# Binder variants against a lipocalin-like protein

The target is a lipocalin-like domain-containing protein from Bacteroidia.

Target sequence: MNISGNWTYNEDFEYGNSVGEVELIQTGDEVSGIFSFTEEVKNNYSIQVTEKVKGTLADGKLLLESVEVKALQNGREISYLPNTFETHRITETQIIGSTYDSEDVCGVFVLERKV

Starting binder sequence: MTVQEIKERIEELGRQIAASPDGLQEKIDELLELKYQLYQHKEATKAEIRAEGKETPEHKASLQLLKDLRKLARDLMVEALIKQAEVKRAEAAQ

In silico complex, binder last:
């Protein structure tokens, strides 16, 4: 199974949700990617996030760690905690997983392959 | 809702998700709302710690319970999403 390609990204986390896109590139067991999404903080503001990730897909498990993140609020760069992305189900067209950061904020995400 | 009420509701939703594929999206939506309330409880507890200038054993126990419950709700949402995906796959094969 090769997960290279373009995917839609939807995540629900404790204080908001994110919608965007992901490009994944798989070479052997190594995976890299770029998440580009808008995070809506519940009852507050939105943040544009670009997050570069690296990790591995082995034995049907994908784990992606953030290697670079850039977050903008109203055009200004702000601090943003990098995420870890962990998968629970991978098919040719859908990836379901969870996220967490160093503050124990956790989310659930779905990737859908773009045609 | 109180933390105890949220705990009991999450546990009931877990039993419902395990027992039936019906109404999965509604259960996902409710779990998400309960996670938000747990997040609000966590933030309130952290604010108490800051205001008191120390973290009591009661604060530590509360934060641990809140962490366990947020993880449980997340795991149930994942379970429900996976079941929902399988239902959609089965329907598409018809």
């Amino acid at each position: 199974m090769n997960i290279s390609g373009n995917w839609t990204y939807n995540e629900d986390f404790e204080y908001g949700n994110s919608v965007g896109e992901v490009e994944l590139i798989q070479t052997g067991d190594e995976v890299s990617g770029i998440f580009s999404f808008t995070e809506e903080v519940k009852n507050n503001y939105s943040i544009q996030v670009t997050e570069k990730v690296k990790g591995t897909l082995a034995d049907g498990k994908l784990l992606l760690e953030s290697v670079e993140v850039k977050a903008l609020q109203n055009g200004r760069e702000i601090s943003y905690l990098p995420n870890t992305f962990e998968t629970h189900r991978i098919t040719e067209t859908q990836i379901i997983g969870s996220t967490y950061d160093s503050e124990d904020v956790c989310g659930v995400f779905v990737l859908e392959r773009k045609v | 809702m109180t933390v105890q009420e949220i705990k009991e509701r999450i546990e009931e939703l877990g039993r419902q998700i395990a027992a039936s594929p019906d109404g999965l999206q509604e259960k996902i939506d409710e779990l998400l709302e309960l996670k938000y309330q747990l997040y609000q409880h966590k933030e309130a507890t952290k604010a108490e710690i800051r205001a008191e200038g120390k973290e009591t054993p009661e604060h530590k126990a509360s934060l641990q319970l809140l962490k366990d419950l947020r993880k449980l709700a997340r795991d149930l949402m994942v379970e429900a999403l996976i079941k929902q995906a399988e239902v959609k796959r089965a329907e598409a094969a018809q």

Every structure and outcome here comes from computation rather than experiment.

## 1. What do L to F at position 32 and R to M at position 74 do to the predicted interaction?

They loosen it greatly in the model, so the starting binder stays the best design so far. The binder's F32 rests against target D12, as leucine does. Its M74 keeps target C106 and V108, trading S98 for G107. These modest shifts don't explain so large a loss, and neither mutation can be singled out.

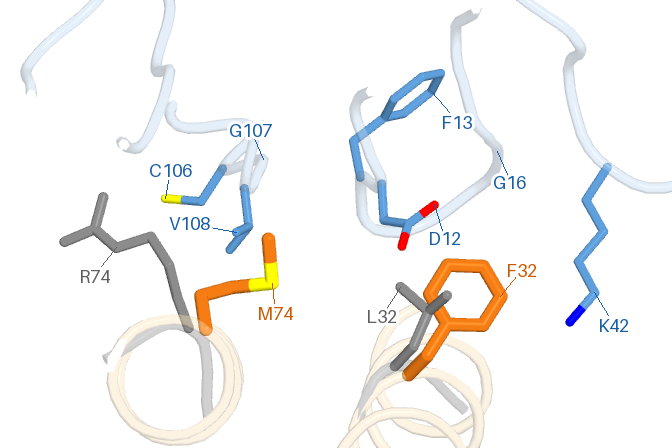
Positions 32 (L to F) and 74 (R to M), with old side chains gray, new ones orange and target residues, including D12, C106 and V108, blue. Throughout, dashed lines are the polar contacts of just the one model drawn; the text counts only contacts that most of the models share.

## 2. Do R to L at position 74 and R to E at position 89 make a better or a worse binder?

A better one, by prediction, and both mutations carry forward. The binder's R89 sits near the target's own R89, where like charges repel. Glutamate forms a salt bridge there instead, replacing one from binder E86. Binder L74 keeps target S98 and C106 and exchanges V108 for G107. The charge reversal is a plausible cause, though it isn't tested alone.

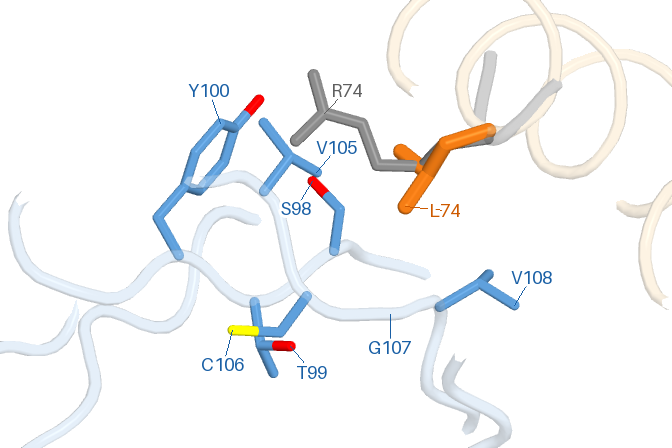
R to L at position 74, beside target S98, C106 and G107.

## 3. Gain, loss or no change from K to R at position 35 and K to W at position 71?

No real change is predicted, so neither is kept. Binder R35 preserves lysine's salt bridge to target E14 and hydrogen-bonds to the backbone of target C106. Binder K71 only grazes target Y100, whereas tryptophan lies against Y100 and C106. Why the added contact brings no net benefit is unclear.

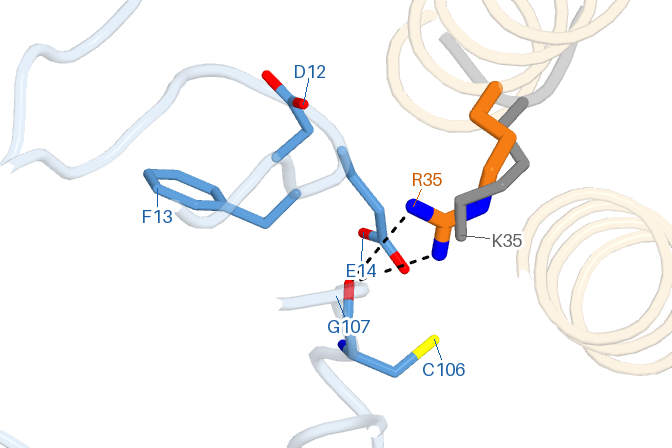
K to R at position 35, near target E14 and C106.

## 4. Does the variant with I to E at position 82 and A to D at position 85 retain less predicted affinity?

Yes, far less than the best design so far, and it is dropped. Binder E82 loses isoleucine's contact with target H88, although binder D85 and E86 gain salt bridges to target R89. Crowding acids around one arginine while giving up hydrophobic packing may cost more than those bridges return.

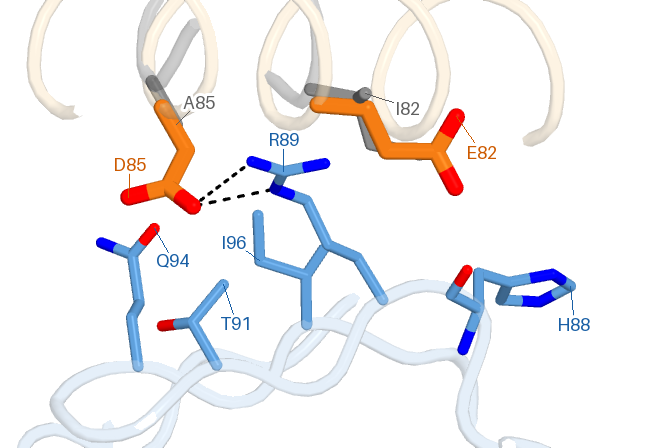
Positions 82 (I to E) and 85 (A to D), facing target H88, R89 and Q94.

## 5. What does I to V at position 82 do to the interaction?

Nothing notable; the modelled interaction holds, and isoleucine stays. The shorter valine still meets target R89 and touches I96 in place of H88, while binder A85 settles against target R89. Either branched hydrophobic side chain seems to serve here.

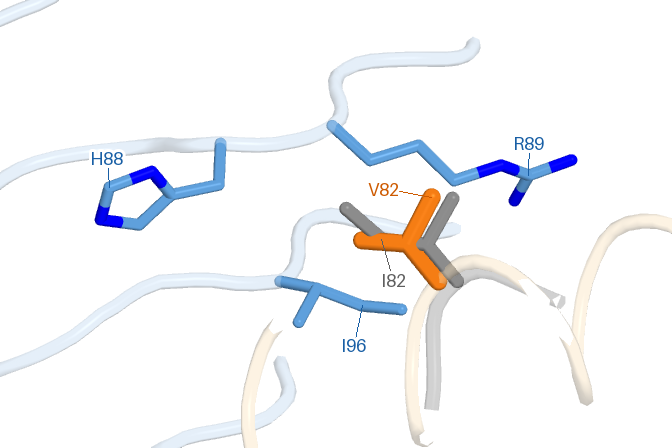
I to V at position 82, with target H88, R89 and I96.

## 6. Is the binder better or worse with K to F at position 71?

It is predicted to be better, and this becomes the best design so far. Where lysine hardly reaches target Y100, phenylalanine packs against Y100, D104 and C106. A flat ring probably covers this stretch of strand better than a flexible, charged chain. Tryptophan brings no gain in variant 3, but it is bulkier and comes with a second mutation.

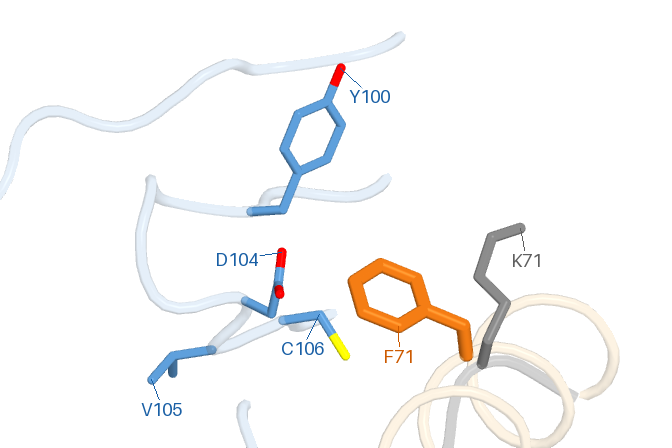
K to F at position 71, beside target Y100, D104 and C106.

## 7. Do I to V at position 82 and A to L at position 85 bring a gain, a loss or no change?

A predicted loss, so both are set aside. Binder V82 gives up target H88, and L85 presses on target R89, Q94 and I96, which alanine only brushes. Since valine alone is tolerated in variant 5, suspicion falls on the leucine or the combination.

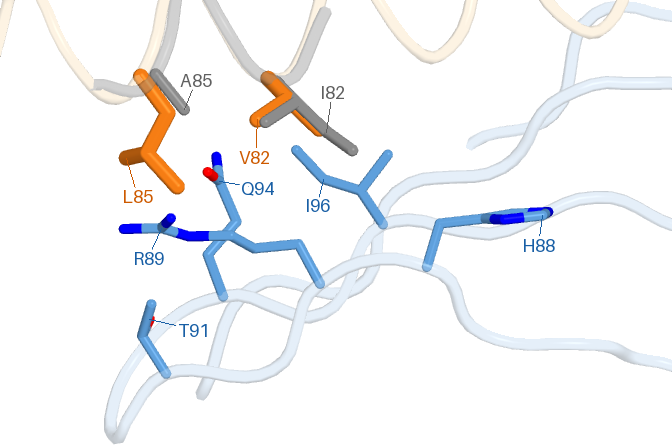
Positions 82 (I to V) and 85 (A to L), near target H88, R89, Q94 and I96.

## 8. Does R to Y at position 70 leave less predicted affinity than the best design so far?

Yes, much less, so arginine stays. Binder R70, on the third helix, forms a salt bridge with target E14 and a hydrogen bond to the backbone of target D104. Tyrosine bonds to the backbones of target E14 and C106 but carries no charge. Binder K35 also loses its bridge to E14, though binder K42 gains one. That acidic loop residue appears to favor arginine's charge and reach.

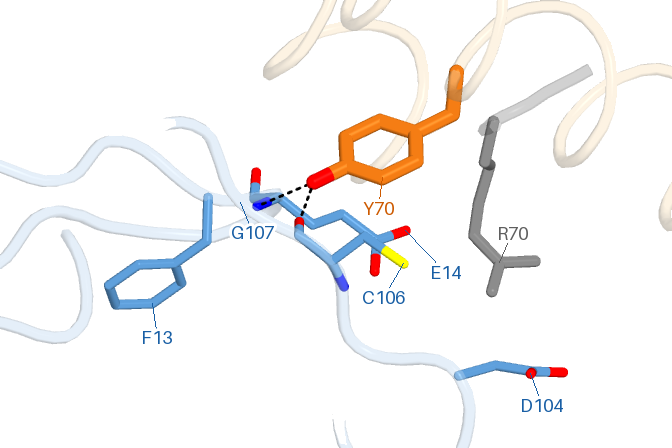
R to Y at position 70, among target E14, D104 and C106.

## 9. How do L to V at position 32 and E to A at position 89 affect the interaction?

They are predicted to loosen it and are not kept. Binder V32 still touches target D12, but A89 cannot bridge to target R89 and has no lasting contact. Elsewhere, binder F71 slips off target Y100. The missing charge pair is a reasonable suspect, although valine may contribute.

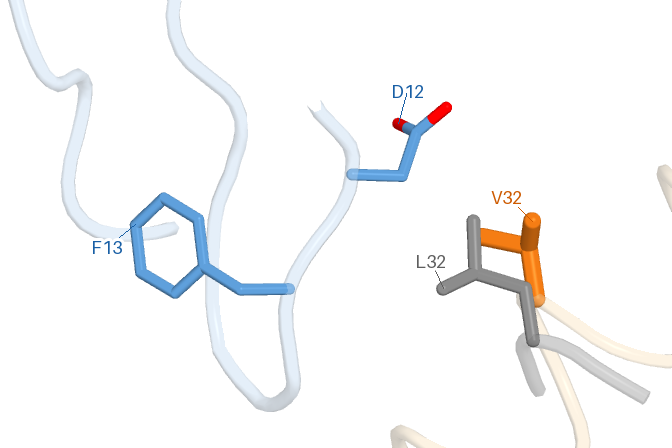
L to V at position 32, next to target D12 and F13.

## 10. Do K to L at position 35 and E to R at position 89 give a better or a worse binder?

A worse one in the prediction, so neither carries forward. Binder L35 touches target E14 but loses lysine's salt bridge to it and the hydrogen bond to target C106. Binder R89 again faces target R89. Both mutations remove an attractive charge pair, so either could account for the decline.

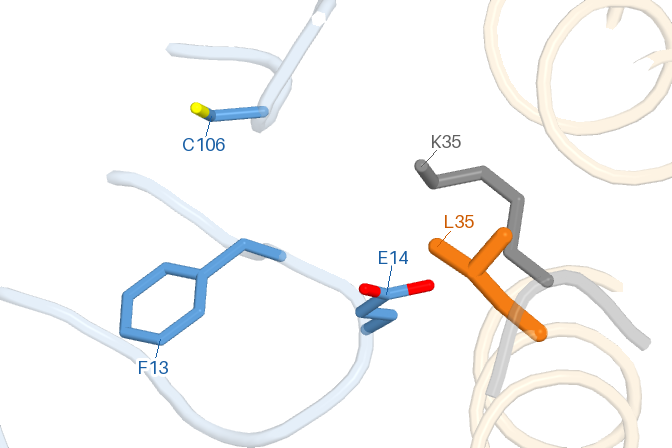
K to L at position 35, with target F13, E14 and C106.

## 11. Gain, loss or no change from A to L at position 85 alone?

A computed loss, and alanine stays. Leucine again packs against target R89, Q94 and I96, while target V108 loses binder M77 and gains binder V78. The same shift appears in variant 7, suggesting that the extra bulk nudges the third helix into a poorer fit.

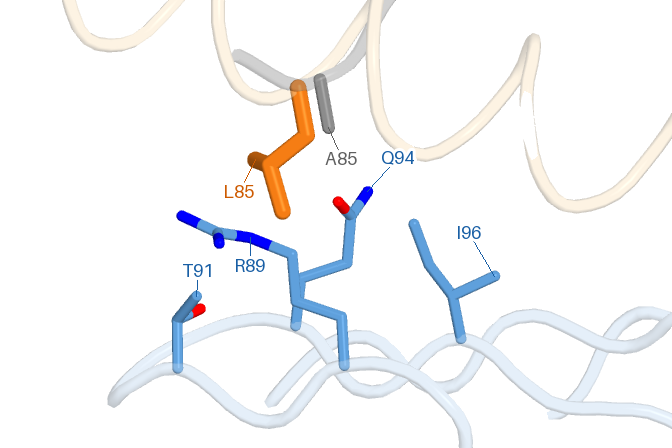
A to L at position 85, facing target R89, Q94 and I96.

## 12. Is less affinity expected with F to D at position 71 and L to V at position 81?

Yes, far less is expected, and the variant is discarded. Binder D71 loses the ring's hold on target Y100, D104 and C106, and may be repelled by D104. Binder V81 reaches target I96 but no longer V108, and binder R70 loses its bridge to target E14. Both mutations strip away hydrophobic contact, so they may share the blame.

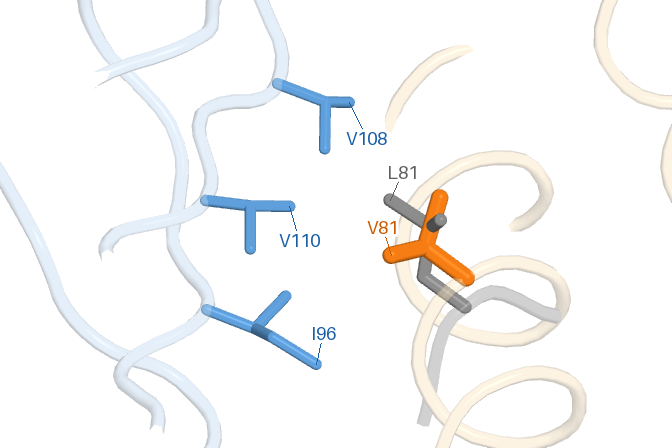
L to V at position 81, near target I96, V108 and V110.

## 13. What do L to R at position 32 and L to Q at position 74 do to the interaction?

Very little; the predicted interaction holds, and neither is adopted. Binder R32 adds a salt bridge to target D12, and binder Q74 hydrogen-bonds to target S98 and the G107 backbone. These polar bonds may only repay the cost of displacing water.

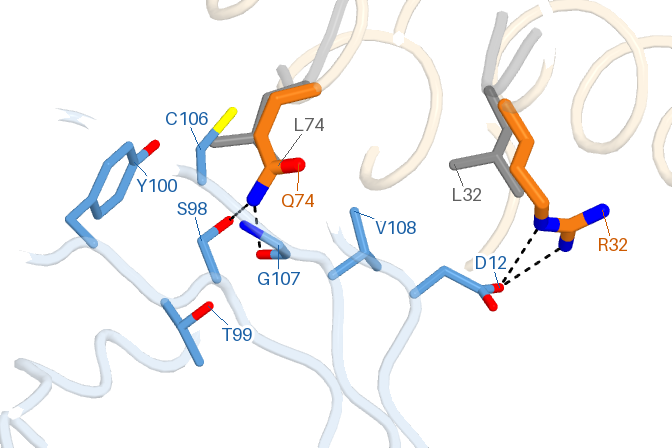
Positions 32 (L to R) and 74 (L to Q), with target D12, S98 and G107.

## 14. Is the binder better or worse with K to R at position 35 and L to R at position 74?

Neither; it is modelled as comparable, and the best design so far stands. Binder R74 keeps leucine's contacts and adds a hydrogen bond to the backbone of target T99. Binder R35 bonds to the backbones of target D12 and C106, while the bridge to target E14 passes to binder K42. The gains and losses may cancel.

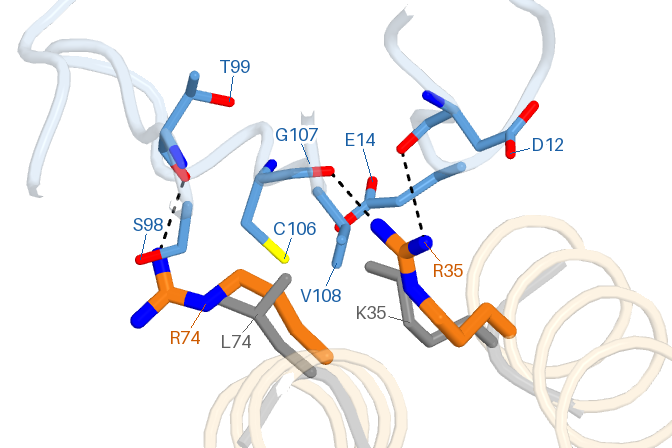
Positions 35 (K to R) and 74 (L to R), near target D12, E14, T99 and C106.

## 15. Is Y to F at position 39 a gain, a loss or no change?

Essentially no change is predicted, so tyrosine remains. Both rings lie against the target's loop residues E14 and Y15, which suggests that the hydroxyl contributes little.

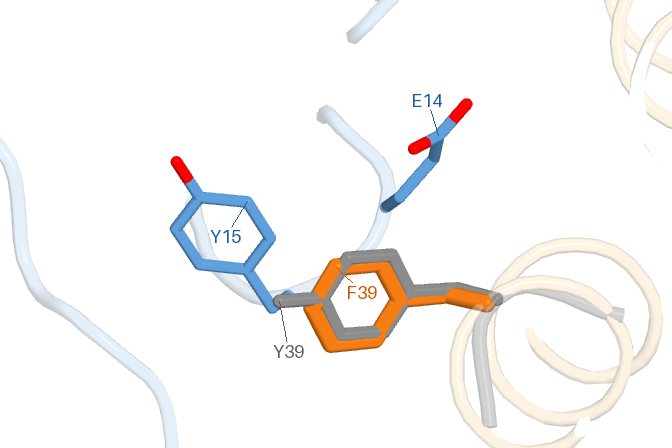
Y to F at position 39, beside target E14 and Y15.

## 16. Does the variant with K to Q at position 35 and L to R at position 74 retain less predicted affinity?

No, it is predicted to hold more, and both mutations are kept. Binder Q35 rests on target E14 without lysine's salt bridge, which binder K42 supplies instead. Binder R74 again bonds to the backbone of target T99, and now also bridges to target E86. Variant 14 differs only at position 35, so glutamine appears to suit this setting better than arginine, perhaps by letting R74 sit more favorably.

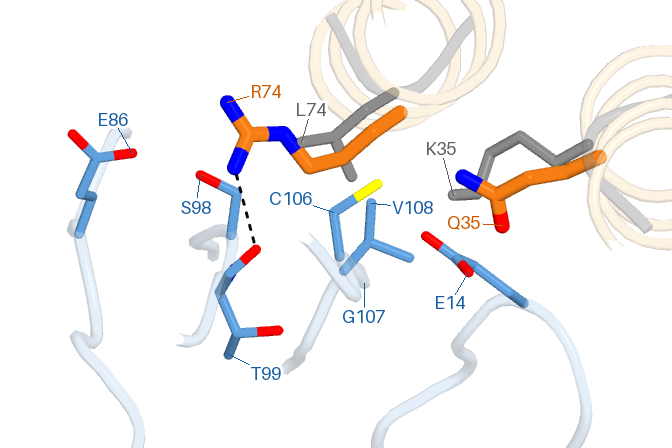
Positions 35 (K to Q) and 74 (L to R), with target E14, E86 and T99.

## 17. What does E to D at position 33 do to the interaction?

Nothing much in the model, and glutamate stays. Binder E33 only skims target K42, and the shorter aspartate makes no stable contact. There seems to be little here to lose.

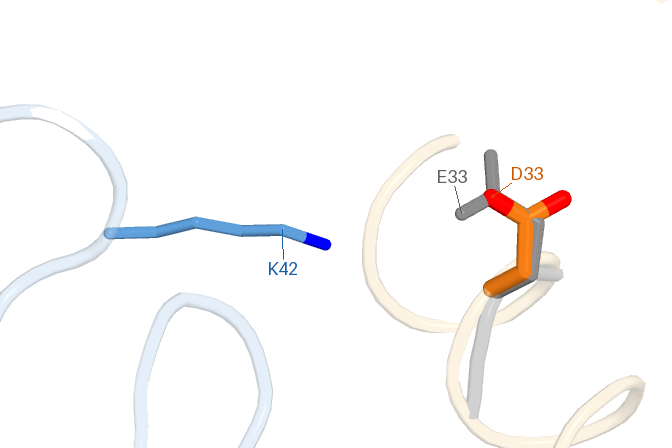
E to D at position 33, near target K42.

## 18. Do R to Y at position 70 and L to I at position 81 make a better or a worse binder?

A worse one, as computed, so both are left behind. Binder Y70 still touches target E14 but loses the salt bridge to it and the hydrogen bond to target D104. Binder I81 loses target V110, and binder R74's bridge to target E86 breaks. Variant 8 points to tyrosine as the likelier cause.

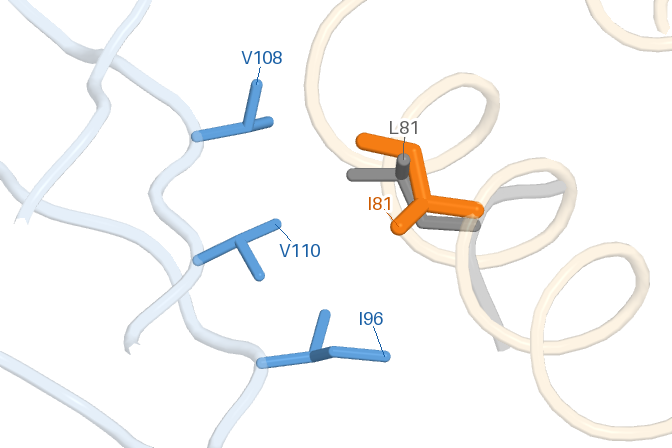
L to I at position 81, facing target I96, V108 and V110.

## The best design and what this target wants

Variant 16 is the best overall, predicted to bind far better than the start, with a confidently modelled interface. Its net mutations are K to Q at position 35, K to F at position 71 and R to E at position 89, with position 74 back at arginine.

Final binder sequence: MTVQEIKERIEELGRQIAASPDGLQEKIDELLELQYQLYQHKEATKAEIRAEGKETPEHKASLQLLKDLRFLARDLMVEALIKQAEVKEAEAAQ

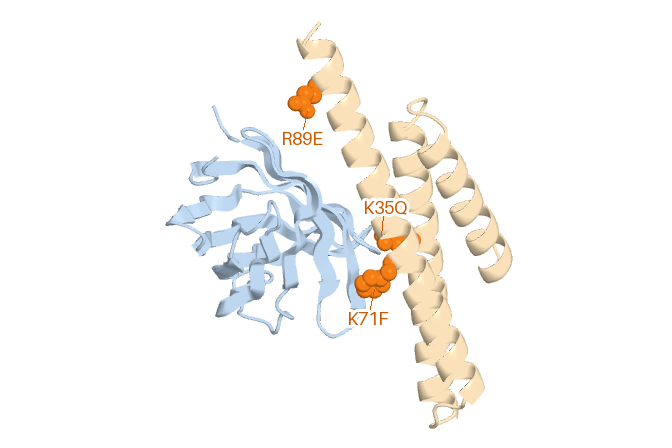
The final complex, with the target pale blue, the binder pale orange and side chains that differ from the start as orange spheres.

The predictions favor a third helix that matches the target's charges and lays hydrophobic side chains along its strands. Single mutations give the clearest support to binder R70, paired with target E14, to F71, against target Y100, D104 and C106, and to a small residue at position 85. Paired mutations also favor glutamate at position 89, opposite target R89.

Binder M77, V78, L81 and I82 cover the patch around target H88, I96 and V108, with valine tolerated at position 82. Position 74 accepts leucine, glutamine or arginine in the combinations tried, and does best as arginine alongside Q35. On the second helix, binder Y36 and Y39 lie against the target's loop at Y15, and phenylalanine serves equally well at position 39.

The predictions argue against tyrosine at position 70 and leucine at position 85. With less certainty, they also disfavor acids at positions 71, 82 and 85, and a positive charge facing target R89.